# Varying a nanobody against a Luteibacter Sel1 repeat protein

The target is a Sel1 repeat-containing protein from Luteibacter.

Target sequence: MRQSRRSISSGRARTILLTILLCLGVPALKAQDVQQPASPPSDEQLASAKCISGMEKFLPGEYFYCLAAQSYGENKHRYAEKFFKEAAGWASKPAQYVLGVMALNGDQQPVNRPLALAWFALASERHTPRFQAPYDELKGQLSPAELAKADDYLDSMKKTYADAVAGPRAEQRYGDGVRRLVGAAASGTYCMEGVRDASQLAGVGSMDAGTISSMTSSCVPSQVVVKYVDSKAADVFEGWSGHVSVGAIDVVQ

Starting nanobody, numbered sequentially along the chain: QVQLQESGGGLVQPGSSLRLSCAASGFTFSNHNMHWVRQAPGKGPEWVSIISGDGSYTNYATSVKGRFSISRDNPSKTLYLQMNSLRPEDSAVYYCARFSPYIEPFAFLEQGFGYRGQGTQVTVSS

Modelled complex:
Amino acid sequence: MRQSRRSISSGRARTILLTILLCLGVPALKAQDVQQPASPPSDEQLASAKCISGMEKFLPGEYFYCLAAQSYGENKHRYAEKFFKEAAGWASKPAQYVLGVMALNGDQQPVNRPLALAWFALASERHTPRFQAPYDELKGQLSPAELAKADDYLDSMKKTYADAVAGPRAEQRYGDGVRRLVGAAASGTYCMEGVRDASQLAGVGSMDAGTISSMTSSCVPSQVVVKYVDSKAADVFEGWSGHVSVGAIDVVQ
Amino acid sequence: QVQLQESGGGLVQPGSSLRLSCAASGFTFSNHNMHWVRQAPGKGPEWVSIISGDGSYTNYATSVKGRFSISRDNPSKTLYLQMNSLRPEDSAVYYCARFSPYIEPFAFLEQGFGYRGQGTQVTVSS
Repeated sequence: MRQSRRSISSGRARTILLTILLCLGVPALKAQDVQQPASPPSDEQLASAKCISGMEKFLPGEYFYCLAAQSYGENKHRYAEKFFKEAAGWASKPAQYVLGVMALNGDQQPVNRPLALAWFALASERHTPRFQAPYDELKGQLSPAELAKADDYLDSMKKTYADAVAGPRAEQRYGDGVRRLVGAAASGTYCMEGVRDASQLAGVGSMDAGTISSMTSSCVPSQVVVKYVDSKAADVFEGWSGHVSVGAIDVVQ
Repeated sequence: QVQLQESGGGLVQPGSSLRLSCAASGFTFSNHNMHWVRQAPGKGPEWVSIISGDGSYTNYATSVKGRFSISRDNPSKTLYLQMNSLRPEDSAVYYCARFSPYIEPFAFLEQGFGYRGQGTQVTVSS
């Protein structure tokens, strides 16, 4: 859940000790009052997503997930499925989860519960609770024959989508992109459409008056792009063993 | 309608054991997978464990595996969580929950649990 604050630069991926603290001993609060979950985004909110062209040079999973969510909100579910599969091939666990839900709901395909379980298995391979629960719920519903079919799907799909395959590829793309970006930092700016607005929304770019006045809508100091990309990488690789727990700074070569 | 009521929480020392219970009513208990979910102050909900309707399938979050054990007694419509070797990081409000029949593609974990009780507080402190 350490969404985060990550990669705010300094490598301060502190505070690793997650849970620990308690709710009080006073039974005054209704569970429903403290349980109110955030509503899922509307189709309009999804369609309004701003996807940064050029981000695919660093974090293609994020870029294609954004395009997929945008297409989904525009009711272009065939394109959304294509973009989710692209993102899933770059180790996007949210994309793998949405593909599982689409298979379960019969979106762009007949209902296919074994296929849904295979996608949920991939989405949950880092054991993050938000993906583990849907996997276990569906697994607890399926018959032995459906489970066997899900295993068949998963065996085939692992070759493309499992972290053992897609994770190193995604990490290498990120490292290569940052390496090129550091080289461009010798020139002082880097141009990537929409990066100024995205950096400001994410709170990772410089916001002082001098910096803001010197930026165009698509060209910013390279340090701002590095900070933005690193903050996204921390989220993308969360839970991937050995690399994400060292923080976004260590992912940068 | 659907009612879930947790009990058995309390204040205990690290290393202690505690057994939570959840009384269910208003639905055919044996037809549904049941879950435990916990929520510490200032944090989002964390899934803990599942047991299938007939009890043949169980699973646990990695943070509790080996220490917690889920069980159910279908005749009495009761779900249990045995918690051993408790740690300060296990401190939370614990909820029993039933998964919603509908799934939104962009929903968070907590939107999948359409039914849960008031919760029972577990506090582990030295």

All structures and binding effects here are computed predictions, not measurements.

## 1. Y102R+P105V

The nanobody carrying Y102R+P105V ranks better than the start. Both mutations sit in its CDR3 loop. Y102 has no lasting contact, while R102 grazes target N105. V105 keeps the proline's contact with target V101 and adds Y72.

The pose shifts: binder A107 gains a backbone hydrogen bond to target Y97, F108 settles against target Y97 and F131, and I103 leaves target L104. The added contacts may explain the gain, though neither mutation can be credited alone. This design becomes the reference, on which further mutations are built and judged.

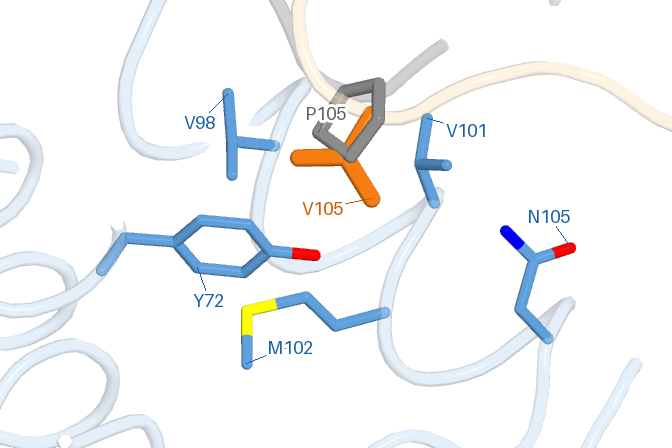
P105V, with the old side chain in gray, the new one in orange, and target Y72, V98, V101, M102 and N105 in blue. Dashes in these pictures mark polar contacts in a single prediction; the text goes by what most predictions agree on, which may be fewer bonds.

## 2. S52K+F106R

S52K+F106R ranks far worse, and no reliable pose emerges. In the reference, S52 of CDR2 rests against target G140, while F106 of CDR3 fills a hydrophobic pocket lined by target P41, L46, A69, Y72, F84 and V98. Burying a charged arginine there is probably costly, and the long lysine may also fit poorly.

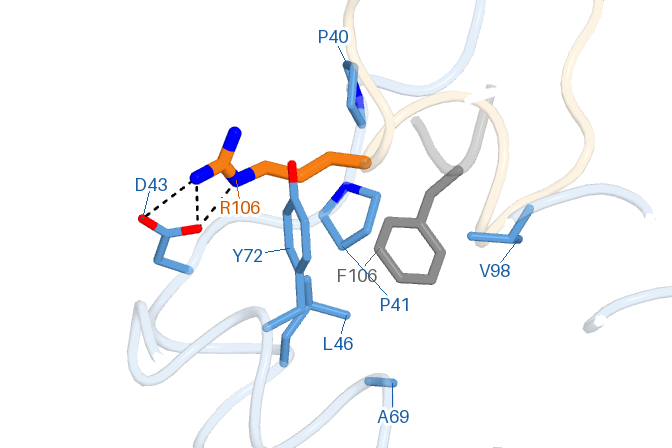
F106R, shown with target P41, L46, A69, Y72 and V98.

## 3. F106I+A107Y

With F106I+A107Y, the nanobody is predicted to bind much more weakly. Its placement is uncertain, so only the old contacts offer clues. Isoleucine is hydrophobic but lacks the broad ring with which F106 spans the pocket. Next door, tyrosine adds considerable bulk where the backbone of A107 bonds to target Y97. Either could disturb the loop's fit.

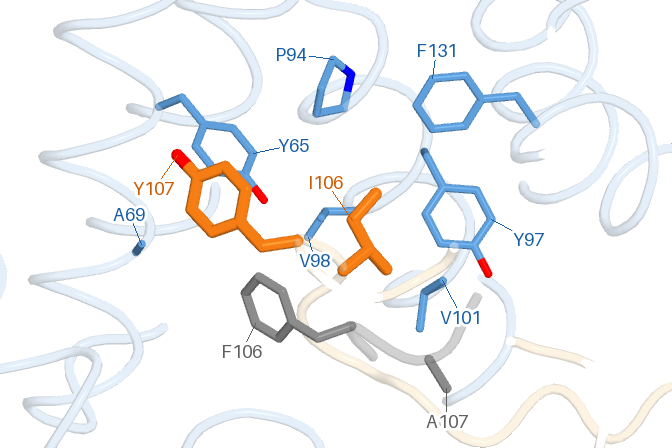
F106I+A107Y among target Y65, A69, Y97, V98 and F131.

## 4. N33E+Q111I

The pair N33E+Q111I ranks far worse and yields no dependable complex. In the reference, N33 of CDR1 hydrogen bonds to both the side chain and backbone of target E137, so a glutamate would likely put like charges together. Q111 of CDR3 bonds to the backbone of target A38, which an isoleucine side chain cannot do. Both mutations may contribute.

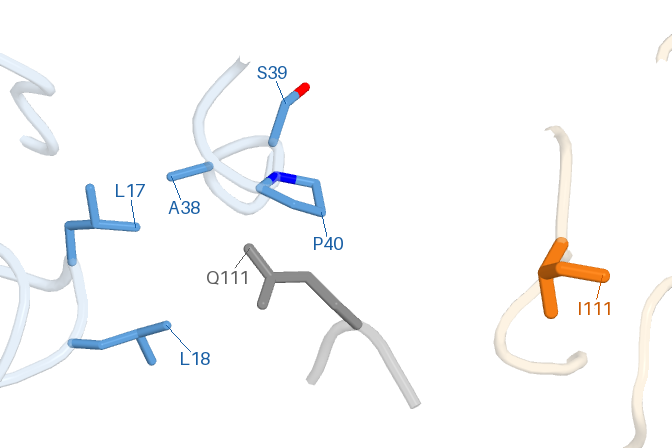
Q111I laid onto the reference pose, near target A38, S39 and P40.

## 5. F99I+F108S

Predicted binding is much weaker for F99I+F108S, which cannot be placed with confidence. CDR3 gives up two aromatic rings: F99, which lies against target A133, P134 and E137, and F108, which meets target Y97 and F131. The loop may change shape as a result, but the old contacts do not reveal which mutation matters more.

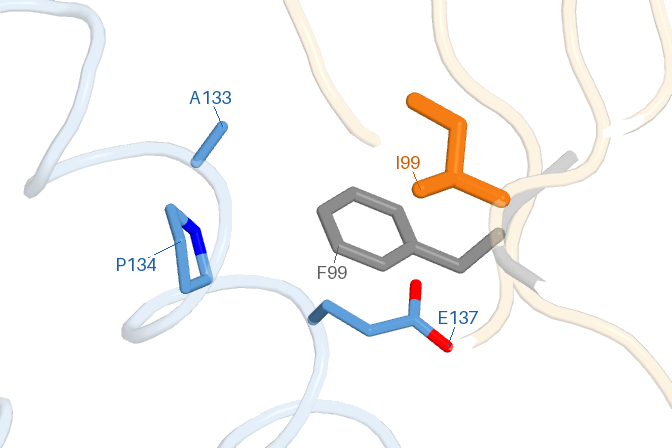
F99I superimposed on the reference pose, with target A133, P134 and E137.

## 6. R102Y+A107H

R102Y+A107H ranks far worse than the reference. Restoring tyrosine at 102 removes the light touch on target N105, and H107 loses the backbone hydrogen bond to target Y97. In the shifted pose, neither new residue holds a contact. These losses seem small for so large a drop. Since design 3 also enlarges A107, bulk there is a possible cause.

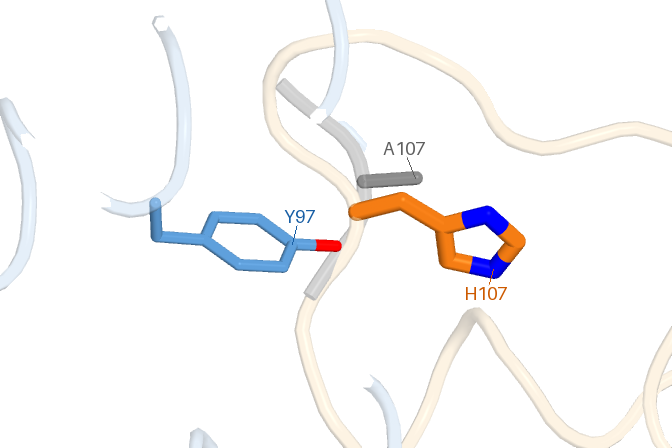
A107H beside target Y97, with the old binder laid onto the new pose.

## 7. I50R

On its own, I50R is predicted to bind far more weakly. I50 of CDR2 sits against target D136, so an arginine might seem a natural salt-bridge partner. Instead, the nanobody adopts a different pose in which R50 only skims target A133. The likely lesson is that this position lacks room for a long, charged side chain, even with an acid nearby.

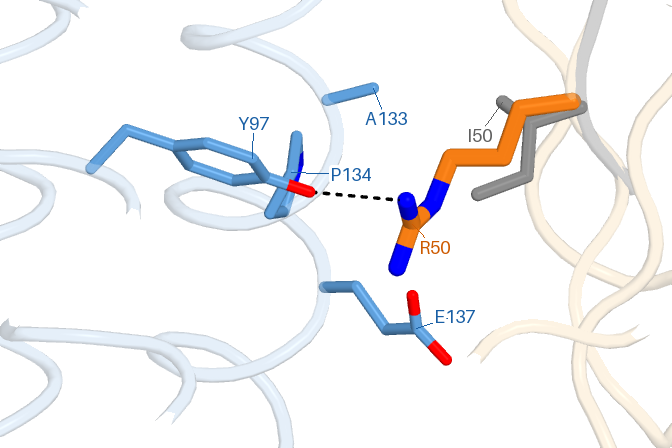
I50R with target Y97, A133, P134 and E137, the old binder overlaid on the new pose.

## 8. G112L

The single mutation G112L ranks better. The CDR3 glycine has no consistent contact, whereas leucine reaches the nonpolar ring of target P134. Added hydrophobic contact, or a less flexible backbone, could account for the gain.

The pose also shifts, and binder A107 and F108 lose their contacts with the target's Y97 and F131 patch, so those appear dispensable. This design is the new reference.

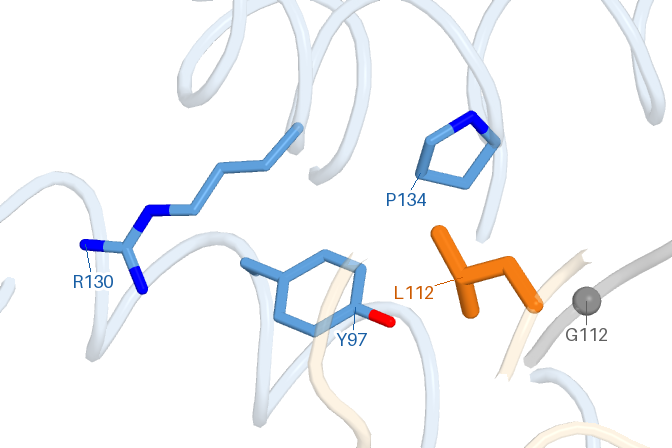
G112L alongside target Y97, R130 and P134.

## 9. V105P+F108T

V105P+F108T is predicted to bind more tightly. The mutated residues' contacts hardly explain why. The restored proline meets target Y72, V98 and V101 just as valine does, and position 108 trades a faint touch on target P37 and S39 for one on R130.

Elsewhere, as the pose adjusts, binder R102 settles onto target N105 and I103 onto target Y97 and L104, while binder H35 packs less closely with target E137. The pair may seat CDR3 more favorably, and both mutations carry forward into the reference.

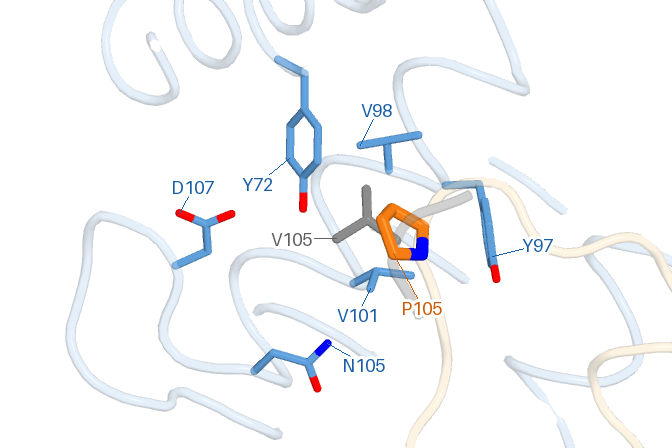
V105P, with target Y72, Y97, V98 and V101 around it.

## 10. N33Q+E110N

N33Q+E110N ranks about the same, so the reference stays. Glutamine offers the same amide group as asparagine and preserves the hydrogen bonds to target E137. Position 110 in CDR3 remains peripheral, brushing target P37 instead of Q36. Binder L112 gains target R130 while binder S52 loses target G140, which may be an even trade.

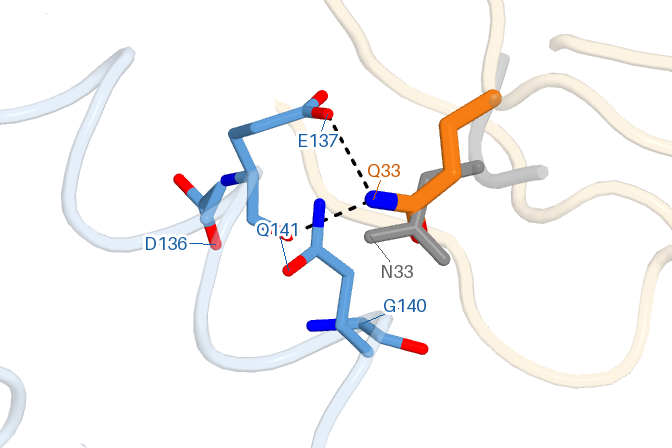
N33Q next to target D136, E137, G140 and Q141.

## 11. N33R+F113L

Predicted binding is essentially unchanged by N33R+F113L. R33 replaces the hydrogen bonds to target E137 with a salt bridge and reaches target Q141. In CDR3, L113 gives up only a glancing contact with target A133. Binder H35 and W47 gain some packing, and S52 loses some. A positive charge seems a workable alternative to an amide opposite E137, but neither mutation is kept.

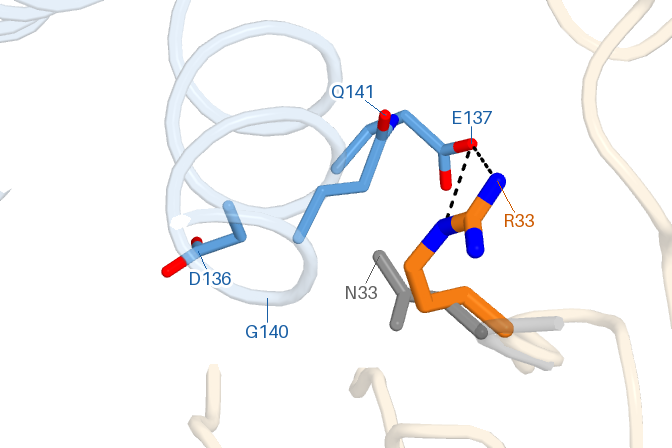
N33R in view of target D136, E137, G140 and Q141.

## 12. P105F

P105F ranks far worse. Phenylalanine retains the contacts with target Y72, V98 and V101, and even extends to M102 and D107. However, the pose shifts, separating binder F106 from target Y72 and binder Q111 from target P40. The large ring probably displaces its neighbors, so one residue touches more of the target while the interface as a whole suffers.

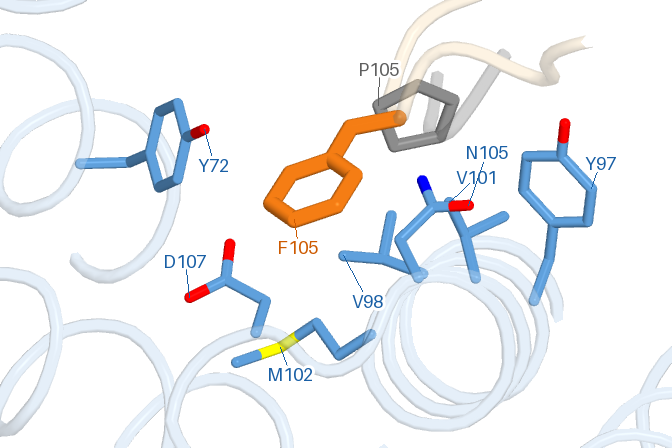
P105F among target Y72, V98, V101, M102 and D107.

## 13. F99L+L112S

The design with F99L+L112S ranks roughly level with the reference and is not carried forward. L99 keeps target E137 but loses A133 and P134, and S112 leaves P134 to graze target Y97. Binder I103 and E104 also lose their contacts with Y97.

The contacts do not explain why this costs so little. The result suggests that covering P134 is optional, and that the gain in design 8 may owe something to replacing glycine.

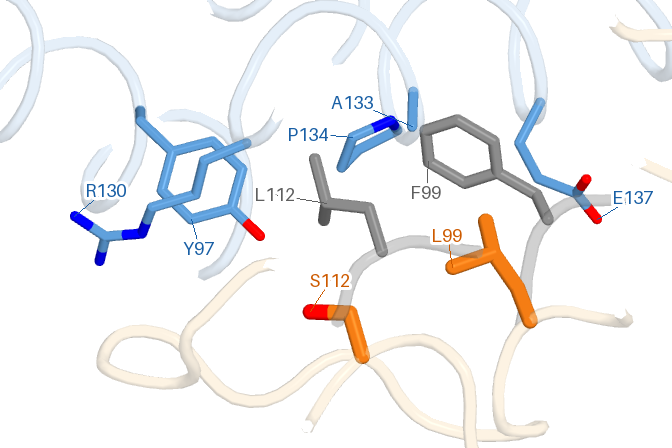
F99L+L112S with target Y97, R130, A133, P134 and E137.

## 14. N33H+F106L

N33H+F106L is predicted to bind much more weakly. H33 still lies against target E137 but hydrogen bonds to the backbone of G140 instead. Of the whole target pocket that F106 occupies, L106 retains only L46. Binder S52, R102 and I103 lose contacts too. The underfilled pocket is the likelier cause, given that position 33 tolerates some variation, though histidine may share the blame.

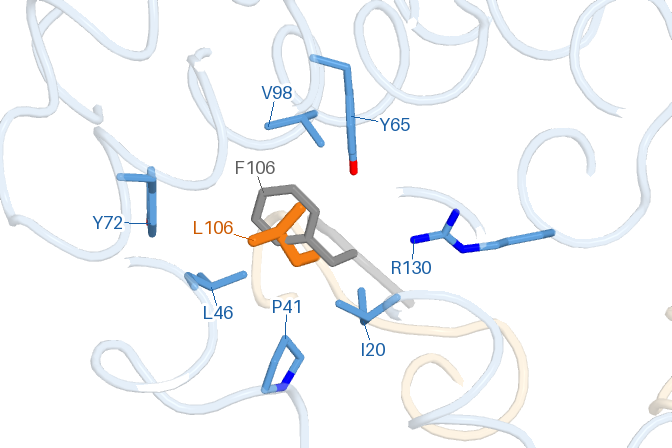
F106L, shown with target P41, L46, Y65, Y72 and V98.

## 15. I50H+P105W

I50H+P105W ranks far worse, with no trustworthy pose to inspect. Histidine puts a polar ring where I50 meets target D136, and tryptophan brings great bulk to the proline's place against target Y72, V98 and V101. Crowding at either site would be consistent with designs 7 and 12.

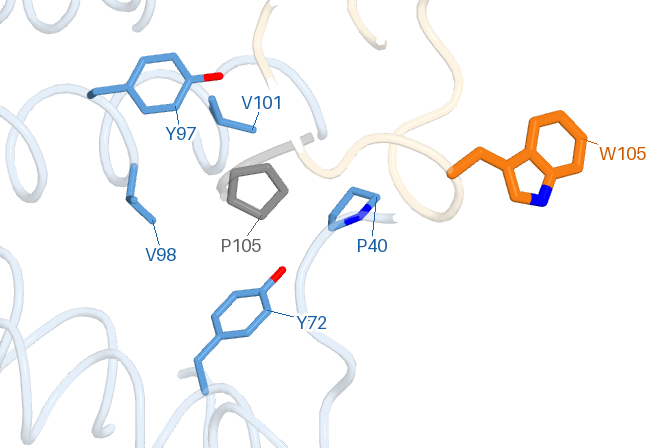
P105W placed on the reference pose, near target P40, Y72, Y97, V98 and V101.

## 16. F99L+F106V

For F99L+F106V, predicted binding is far weaker and the pose is unresolved. Leucine replaces the ring that covers target A133, P134 and E137, a change tolerated in design 13. Suspicion therefore falls mainly on V106, which is probably too short to span the hydrophobic pocket.

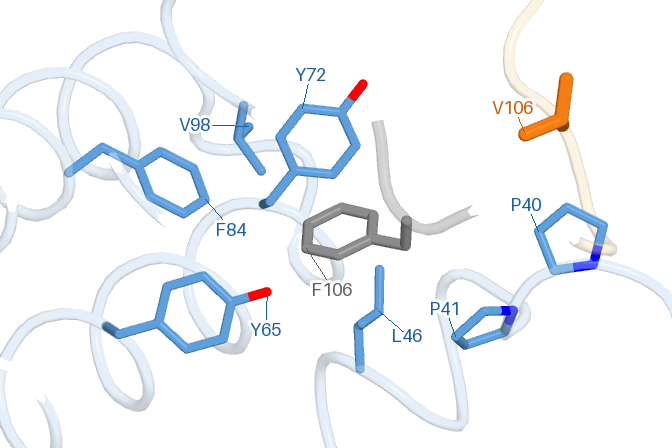
F106V overlaid on the reference pose, with target P41, L46, Y72, F84 and V98.

## The best design

Design 9 is the best overall. It differs from the start by Y102R+F108T+G112L, ranks far better than it, and has a confidently predicted interface.

Final sequence: QVQLQESGGGLVQPGSSLRLSCAASGFTFSNHNMHWVRQAPGKGPEWVSIISGDGSYTNYATSVKGRFSISRDNPSKTLYLQMNSLRPEDSAVYYCARFSPRIEPFATLEQLFGYRGQGTQVTVSS

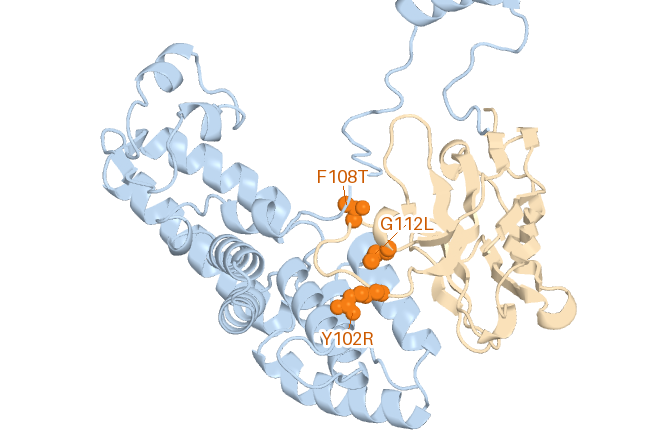
The final complex, with the target in pale blue, the nanobody in pale orange, and side chains that differ from the start as orange spheres.

## What this target wants from a binder

The predictions favor phenylalanine at binder position 106, filling the pocket formed by target P41, L46, A69, Y72, F84 and V98. Every design with a charged or smaller replacement ranks far worse, although each carries a second mutation. Nearby, they favor a compact proline or valine at 105 and possibly a small residue at 107. Binder R102 and I103 meet the target around N105, and the amide of Q111 bonds to the backbone of target A38.

Around the target's acidic D136 and E137, the favored design supplies hydrogen bonds from N33, H35, Y57 and N59, with packing from W47, I50 and F99. Glutamine or arginine appears acceptable at 33, as does leucine at 99. Leucine is preferred to glycine at 112, and 108 needs no aromatic ring.

The predictions argue against arginine at 50, large aromatics at 105, shrinking or charging 106 and, more tentatively, an acidic residue at 33.